Designing an antibody Fv against a galactitol-specific IIB component

How does an antibody cover a patch crowded with carboxylates? Acidic side chains are costly to strip of water, and here they sat among leucines and exposed backbone, on a loop and its neighbouring helices and strands. The target was the galactitol-specific IIB component of a phosphotransferase system from Bacillota. All structures and binding outcomes here were predicted by computer, not measured.

Target sequence: MKILTVCGAGQGTSLLLKMNIQEIADELDLDVEVDNTSISTAKTANADLILAGEYHAENAEELEKPVITVEDFMDKEEIKHKLEEFLKKGE

Starting Fv: VH: EVQLVESGGGVVQPGGSLRLSCAVSGFTPINHWTHWVRQAPGKGLDWVSLIKAESGKTYYADSVKGRFTISRDSSKNSLYLQMNSLRTEDTALYYCAKSILLESPDGLSSALIWGQGTMVTVSS VL: DIQMTQSPSSLSASVGDRVTITCRASQSISSDLNWYQQKPGKAPKLLIYVASRLYSGVPSRFSGSGSGTDFTLTISSLQPEDFATYYCQQKYSIPRTFGPGTKVDIK

Folding the sequences together gives this model.
């Protein structure tokens, strides 16, 4: 499963978000690849899921891909809960 | 619905090689890791290897590092274990195992489903 | 690597007995523990996940408890088909290590 992250924060926050998603995936033995990108690049990228900050929410809806809106990229429990809800719908 | 069928086991002398295969069938919308786990006769379960197919990262037990290579062919939905420089202590039933998602009140979890195994015997 | 231990290594019990098997982790694994049953000549089968949840189709005589480092599998009334070896497995870290197993024999 390929996951793209789209956030407007600095490189440190993007790295933390990627680390949090990878950690959650490892807890579930999920086979994932996580990369950060811009909203414009995400429109043309092959991805199964997009995690985007609230600043990108309106633009992310135009991507024609599943999108999770994340309020706080530092909040691993928020990310975990939202990712788990997405995975339940896939099963 | 997910089924795992191992093959490629046999009898080989120490220093020999074998290649194990695991055919994965059944529909899963989300990919999970696939593992090799072995069990020597009369002994417990011993984790051997896993592959994260999306990243290509591989992990091995210390006892097999440098001798065993895990790989995947996504076009055939198959998992492989190339075993080189085999030793008598590698004698075991080799299982292919794959994770499934399970619901709990507090979120999601995972557990393994198993094939029936393929026997590898390394004897002089 | 997280080391898993089980106690006892083997036991004999009569049909109808209450059986208790323990599993201990070398560090906290929260509730990231699964229990597997393996009958002779068969592949392991899932019994319990997240320490305490019964897998679908598992009889209610099986129960699990614990968190952190100490975990317990209980069979409230042993049946002839429960004659097997029971393994715990932690899923907190890689590698996903197993306990050494507990063999349950009928007396």
């Amino acid at each position: 499963m390929k996951i793209l992250t789209v956030c407007g924060a600095g490189q440190g926050t993007s790295l933390l978000l990627k680390m949090n998603i990878q950690e959650i995936a490892d807890e579930l033995d999920l086979d994932v690849e996580v990369d950060n990108t811009s909203i414009s690049t995400a429109k043309t990228a092959n991805a199964d899921l997009i995690l985007a900050g609230e600043y990108h929410a309106e633009n992310a809806e135009e991507l024609e891909k599943p999108v999770i809106t994340v309020e706080d990229f530092m909040d691993k429990e928020e990310i975990k809960h939202k990712l788990e809800e997405f995975l339940k719908k896939g099963e | 619905e997910v089924q795992l069928v191992e093959s490629g086991g046999g009898v080989v002398q120490p220093g020999g090689s074998l290649r194990l295969s695991c055919a994965v069938s059944g529909f899963t919308p989300i990919n999970h890791w696939t593992h090799w786990v072995r069990q020597a006769p009369g002994k417990g379960l011993d984790w051997v290897s896993l592959i994260k197919a999306e990243s290509g990262k591989t992990y091995y037990a210390d006892s097999v590092k440098g001798r065993f290579t895990i790989s995947r062919d996504s076009s055939k939905n198959s998992l492989y274990l190339q075993m080189n420089s085999l030793r008598t202590e590698d004698t075991a039933l080799y299982y292919c195992a794959k994770s499934i998602l399970l619901e709990s009140p507090d979120g999601l979890s995972s557990a393994l489903i198993w094939g029936q195994g393929t026997m590898v015997t390394v004897s002089s | 690597d997280i080391q898993m231990t089980q106690s006892p290594s083997s036991l004999s019990a009569s049909v109808g007995d209450r059986v208790t098997i323990t599993c201990r982790a070398s560090q906290s694994i929260s509730s990231d523990l699964n229990w597997y049953q393996q009958k002779p000549g068969k592949a392991p089968k899932l019994l319990i996940y997240v320490a305490s949840r019964l897998y679908s189709g598992v009889p209610s005589r099986f129960s699990g408890s614990g968190s952190g480092t100490d975990f317990t599998l209980t069979i409230s009334s042993l049946q002839p088909e429960d004659f097997a070896t029971y393994y715990c497995q932690q899923k907190y870290s890689i590698p996903r290590t197993f306990g050494p197993g507990t063999k349950v024999d009928i007396k």

Binder residues carry H: for the heavy chain or L: for the light chain, and unprefixed residues belong to the target. Numbering is sequential along each chain and follows no antibody scheme. Each candidate was made from, and compared with, the working design, meaning the best one up to that point.

1. The variant with tyrosine in place of H:Lys52 was predicted to be less able to bind. This CDR-H2 lysine had formed a salt bridge with Asp26, on a target helix, and the variant could not be placed reliably on the target. Losing a positive charge opposite a carboxylate probably hurt. The starting Fv remained the working design.

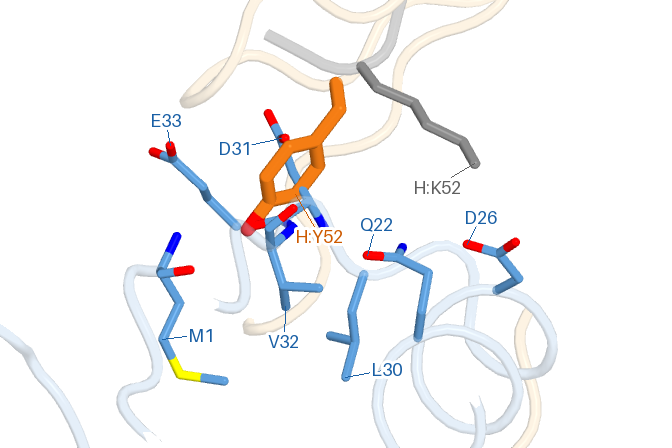
Tyrosine (orange) in place of H:Lys52 (gray), laid onto the earlier pose, with target residues including Gln22, Asp26 and Asp31 in blue. The close-ups each come from a single predicted structure, whose polar contacts are dashed; the discussion ignores those that don't recur across predictions.

2. With aspartate in place of H:Asn31 and threonine in place of H:Ser104, the binder was predicted to grip better. In CDR-H1, H:Asp31 kept the backbone-to-backbone hydrogen bond with the target's Asp31, despite bringing like charges together. In CDR-H3, the threonine grazed Lys88, where serine had made no lasting contact. These contacts did not explain the gain, and neither mutation was tested alone. Both were carried forward.

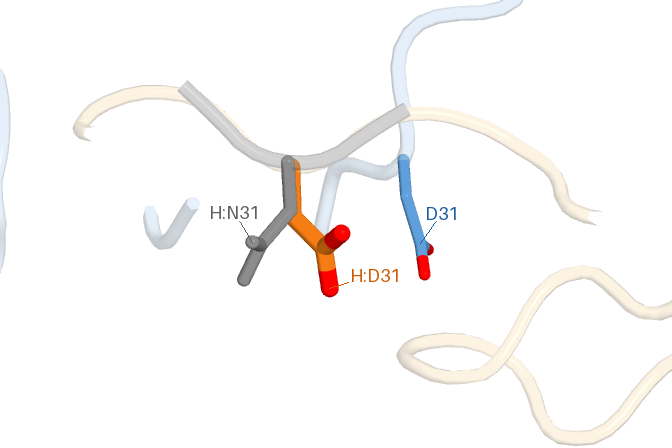
Aspartate in place of H:Asn31, beside the target's Asp31.

3. With phenylalanine present in place of H:Trp33, modelled binding appeared greatly diminished. This CDR-H1 tryptophan had lain against Asp26, Asp29 and Asp31, paired its backbone with that of Asp29, and hydrogen-bonded to the Leu30 backbone. The variant gave no trustworthy pose and was dropped. Phenylalanine is aromatic but has no ring NH, so a missing hydrogen bond donor was a plausible cause.

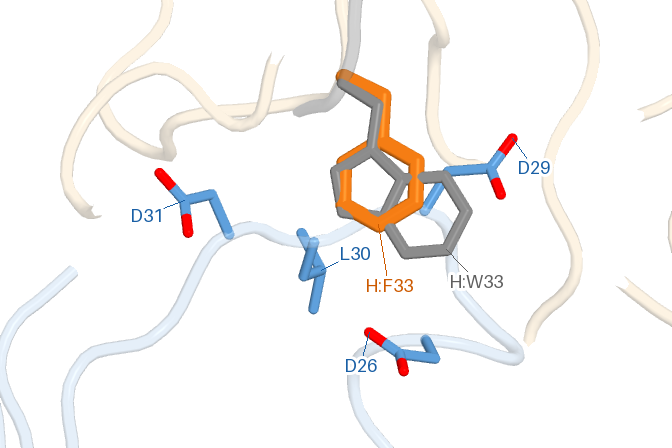
Phenylalanine in place of H:Trp33, with Asp26, Asp29, Leu30 and Asp31.

4. Per the prediction, tyrosine in place of H:Trp33 with aspartate in place of H:Glu54 appeared to compromise binding severely. The CDR-H2 glutamate had hydrogen-bonded to the Met1 backbone and, through its own backbone, to Asp31, while lying along Asp31, Val32 and Glu33. No dependable complex emerged. Tyrosine holds its donor in a different place from tryptophan, and aspartate has less reach than glutamate, so either could have contributed. Neither was kept.

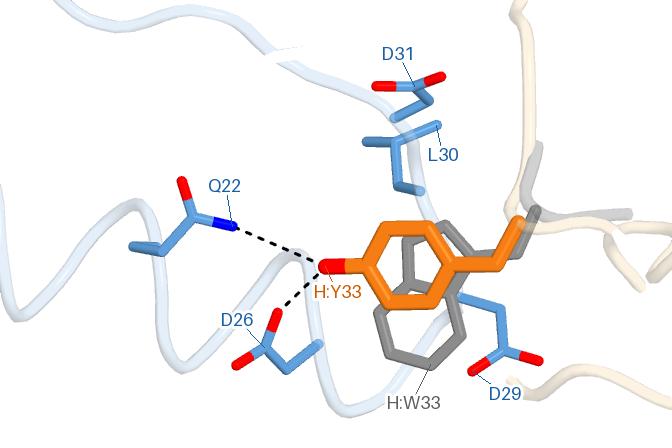
Tyrosine in place of H:Trp33, with Gln22, Asp26, Asp29, Leu30 and Asp31.

5. Lysine in place of H:Leu101 was expected to leave the binder far less able to bind. This CDR-H3 leucine had rested on Leu28 and Leu87, and the variant's placement was uncertain. A positive charge may look attractive against an acidic site, but these particular neighbours were nonpolar and probably could not repay the cost of desolvating it. Leucine stayed.

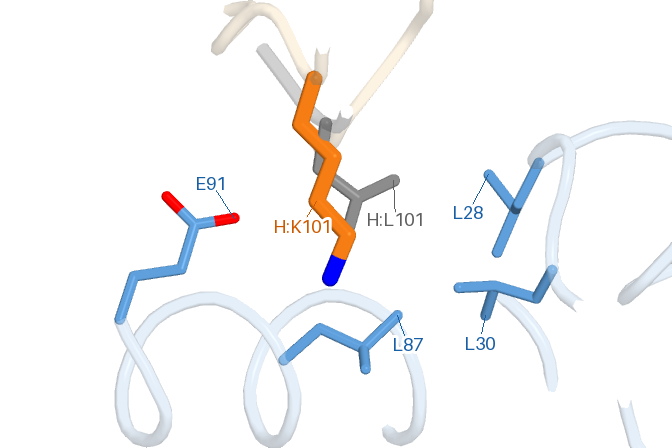
Lysine in place of H:Leu101, with Leu28, Leu30, Leu87 and Glu91.

6. With glutamine in place of H:Leu108, the modelled binder gripped far worse. Further along CDR-H3, this leucine had nestled among Leu28, Glu84, Leu87 and Lys88. The variant had no reliable pose to inspect and was discarded. Glutamine is comparable in size but polar, which suggested a need for hydrocarbon against the target's leucines and the aliphatic stems of its charged residues.

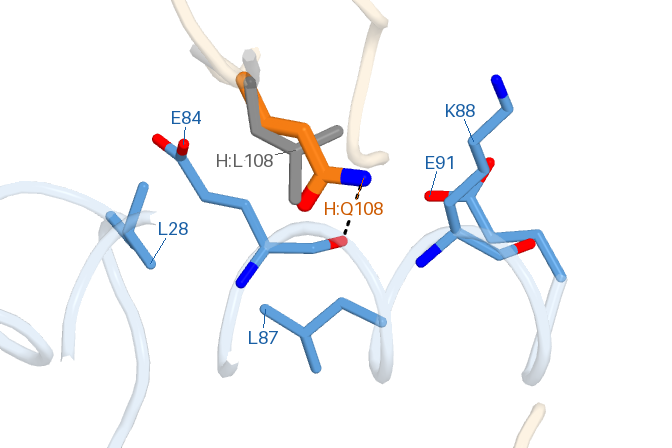
Glutamine in place of H:Leu108, with Leu28, Glu84, Leu87 and Lys88.

7. In the presence of leucine in place of H:His32, predicted binding appeared enhanced. Both residues sat against Asp29 and Leu30, while nearby H:Ile30 lost its contact with Leu30. Since the partners at H:32 were unchanged, a better nonpolar fit against Leu30 was only a possible explanation. This candidate became the working design.

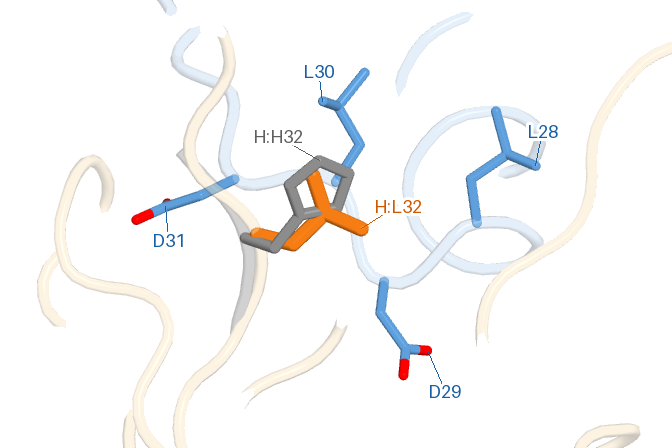
Leucine in place of H:His32, with Leu28, Asp29, Leu30 and Asp31.

8. As computed, histidine in place of H:Trp33 appeared to be roughly neutral. It preserved the backbone pairing with Asp29 and lay against Asp29, Leu30 and Asp31, trading the hydrogen bond to Leu30 for one to Asp29. Elsewhere, H:His35 gained a hydrogen bond to Asp29, L:Ile94 met Asp26, and L:Asp32 approached the like charge of Glu27. A ring NH, together with these adjustments, may have let histidine substitute where phenylalanine could not. The working design kept tryptophan.

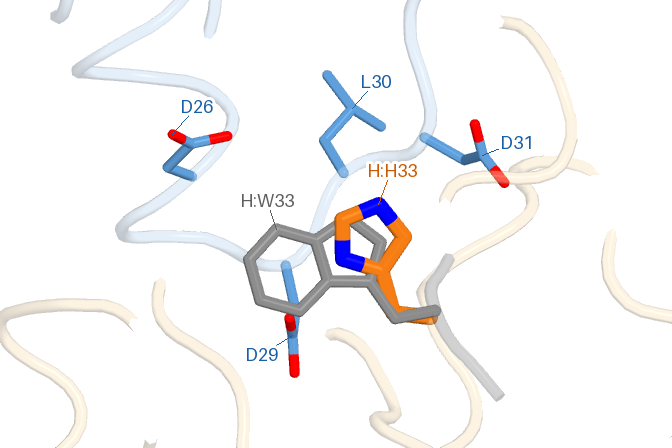
Histidine in place of H:Trp33, with Asp26, Asp29, Leu30 and Asp31.

9. The variant with aspartate in place of H:Gly107 and isoleucine in place of H:Leu108 was predicted to be much less able to bind. The glycine had only brushed Glu84 and Lys88. The leucine had leaned on Glu84, Leu87 and Lys88, with its backbone hydrogen-bonded to Glu84. No convincing pose was found, and the pair was dropped. Repulsion from Glu84, lost glycine flexibility or isoleucine's branching near the backbone could each have been responsible.

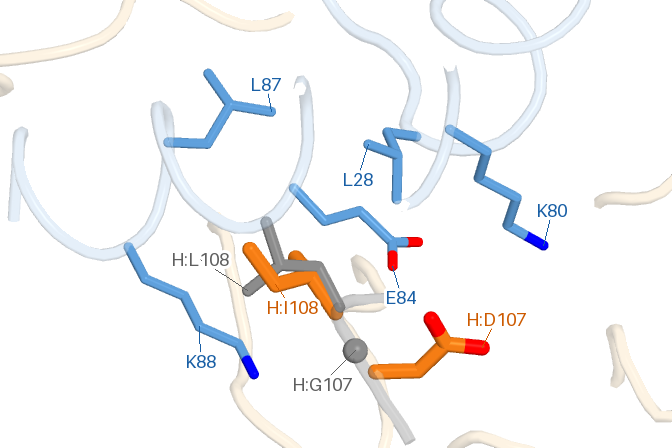
Aspartate in place of H:Gly107 and isoleucine in place of H:Leu108, with Glu84, Leu87 and Lys88.

10. With tyrosine in place of H:Lys52, now on the updated working design, the computed grip was again worse. This time a pose emerged, in which a hydrogen bond to Asp26 replaced the salt bridge. H:Asp31 gained packing against Asp31 and H:Leu101 against Leu87, but H:Ser110 lost its hydrogen bond to the Leu28 backbone. A neutral donor seemed a poorer partner for Asp26 than a cation, and lysine stayed.

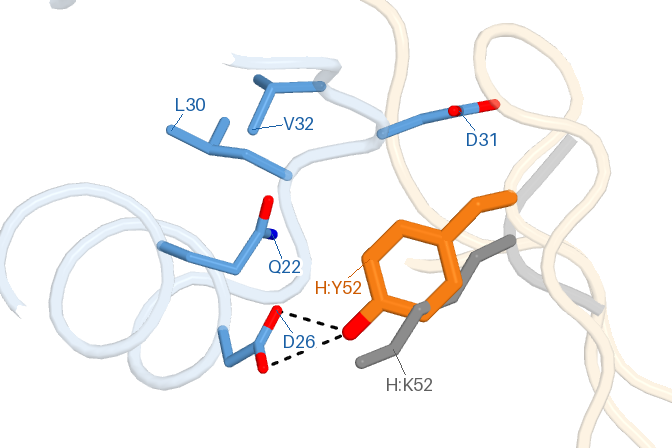
Tyrosine in place of H:Lys52, with Gln22, Asp26, Leu30, Asp31 and Val32.

11. When leucine stood in place of H:Ile30 and tyrosine in place of H:Leu101, modelled binding appeared sharply diminished. In the working design, H:Ile30 touched Leu87 and H:Leu101 touched Leu28. The variant could not be positioned with any certainty and was set aside. A bulky phenol may have fitted poorly among the target's leucines, but its effect could not be separated from the change of shape at H:30.

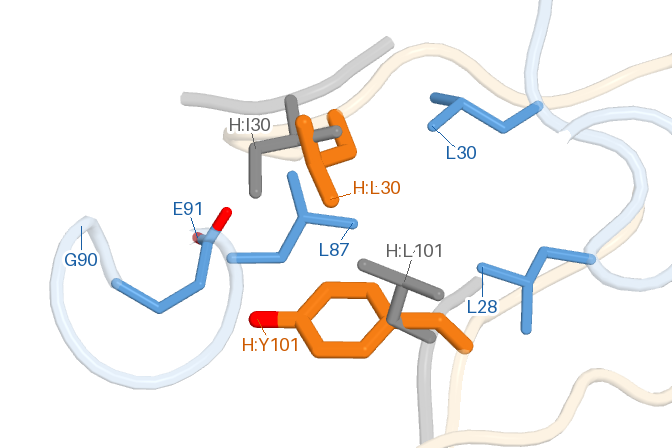
Leucine in place of H:Ile30 and tyrosine in place of H:Leu101, with Leu28, Leu30 and Leu87.

12. According to the prediction, leucine in place of H:Gly107 with valine in place of H:Leu108 appeared to compromise binding badly. The original pair had faced the helix bearing Glu84, Leu87 and Lys88, and the variant yielded no credible complex. Both replacements were nonpolar, so hydrophobicity alone seemed insufficient. Valine may have been too short, or the added leucine may have distorted the loop. Neither was retained.

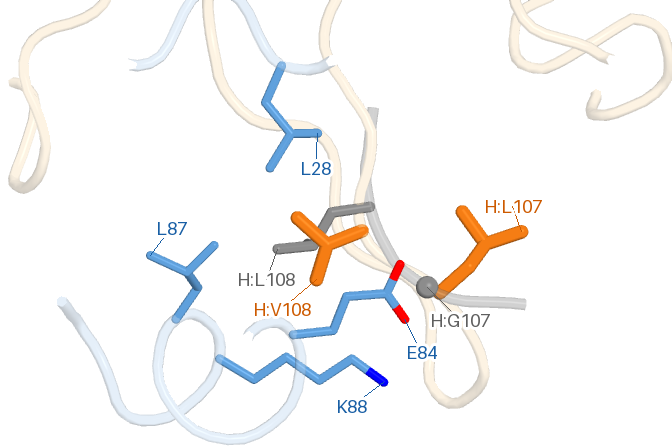
Leucine in place of H:Gly107 and valine in place of H:Leu108, with Leu28, Glu84, Leu87 and Lys88.

13. Asparagine in place of H:Glu54 was expected to leave the binder about as able to bind as before. It kept the backbone hydrogen bond to Asp31 and the packing along Asp31, Val32 and Glu33. It also removed the like charge near Glu33 and added hydrogen bonding to Asp31, which gained a salt bridge with H:Arg72 and packing from H:Asp31. The contacts did not explain why this tidier chemistry brought no advantage. Glutamate stayed.

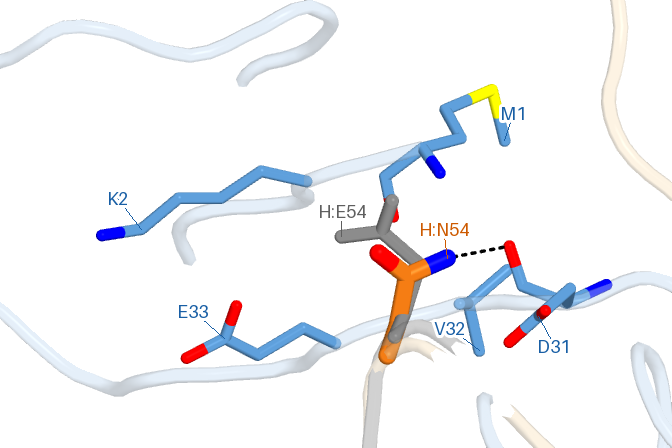
Asparagine in place of H:Glu54, with Met1, Lys2, Asp31, Val32 and Glu33.

14. With serine in place of H:Leu108, the binder was predicted to grip far worse. No reliable pose remained, and the mutation was rejected. Serine could in principle offer the same backbone hydrogen bond to Glu84, but little of leucine's packing against Glu84, Leu87 and Lys88. As with glutamine, the loss of a well-fitted nonpolar side chain was the likely cause.

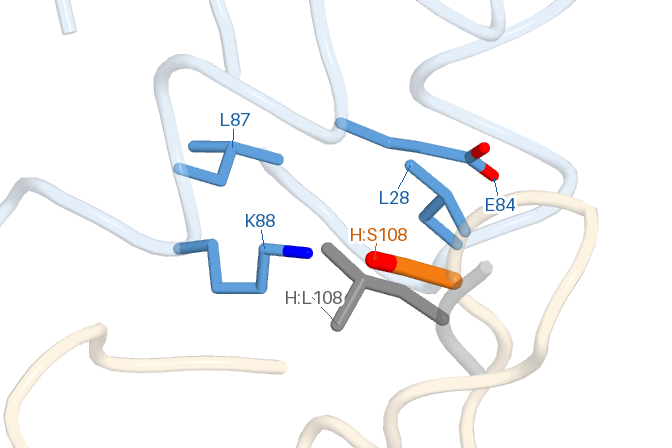
Serine in place of H:Leu108, with Leu28, Glu84, Leu87 and Lys88.

15. In the presence of isoleucine in place of H:Leu32, computed binding appeared diminished. Isoleucine still met Asp29 and Leu30, and H:Trp33 gained packing against Leu30, but the hydrogen bond from H:Ser110 to the Leu28 backbone disappeared. Because the two side chains are isomers, the difference probably lay in shape, with branching near the backbone nudging the interface. The working design kept leucine.

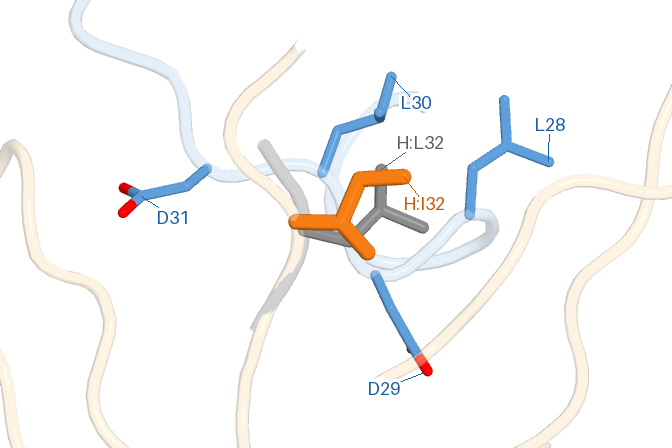
Isoleucine in place of H:Leu32, with Leu28, Asp29, Leu30 and Asp31.

16. Per the prediction, arginine in place of H:Pro29 appeared to boost binding. This CDR-H1 proline had merely skimmed Gly90 and Glu91. Arginine lay against Asp48 and formed a salt bridge with it, while its backbone hydrogen-bonded to that of Met1. The gain plausibly came from reaching another carboxylate, from freeing the backbone of proline's ring, or both. The mutation was kept.

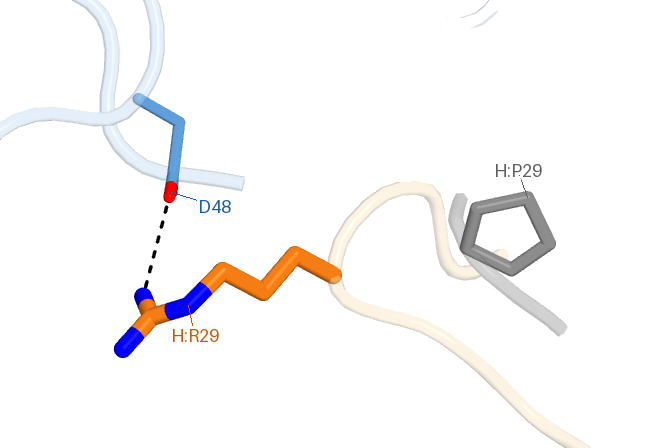
Arginine in place of H:Pro29 beside Asp48, with the old binder laid onto the new pose.

Candidate 16 was the best design overall, carrying H:Arg29, H:Asp31, H:Leu32 and H:Thr104. It was predicted to bind far better than the starting Fv, and its interface was modelled with confidence.

Final Fv: VH: EVQLVESGGGVVQPGGSLRLSCAVSGFTRIDLWTHWVRQAPGKGLDWVSLIKAESGKTYYADSVKGRFTISRDSSKNSLYLQMNSLRTEDTALYYCAKSILLETPDGLSSALIWGQGTMVTVSS VL: DIQMTQSPSSLSASVGDRVTITCRASQSISSDLNWYQQKPGKAPKLLIYVASRLYSGVPSRFSGSGSGTDFTLTISSLQPEDFATYYCQQKYSIPRTFGPGTKVDIK

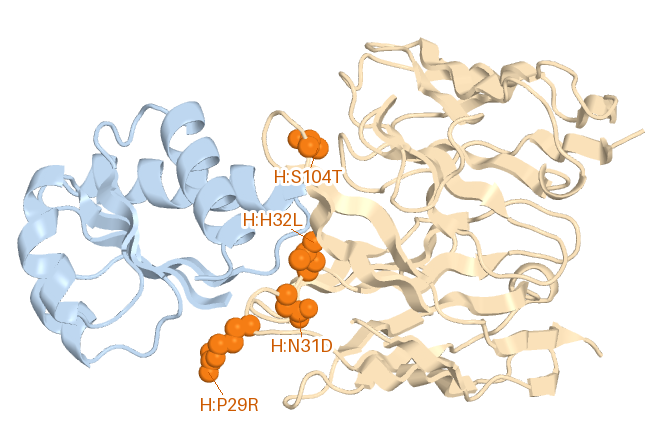
The whole final complex, with the target pale blue, the binder pale orange and the side chains that differ from the start as orange spheres.

The predictions favored cations placed directly opposite target carboxylates, with H:Lys52 at Asp26 and H:Arg29 at Asp48. L:Lys91, L:Arg96 and H:Ser99 also engaged Asp29, though they were never varied. Along the target loop, the preference was for leucine at H:32 and an aromatic ring bearing an NH at H:33, either tryptophan or histidine. Against Leu28, Leu87 and their surroundings, the predictions favored keeping leucine at H:108 and at H:101, even though the latter made no steady contact in the final model.

They disfavored tyrosine at H:52, phenylalanine at H:33, isoleucine at H:32, lysine at H:101, polar side chains at H:108, and both joint replacements of H:Gly107 and H:Leu108. Acidic residues were tolerated at H:31 and H:54, so the predicted preference was for local fit more than overall positive charge: cations at particular acids, hydrogen bonds along the exposed backbone, and well-shaped aliphatic side chains against the leucines.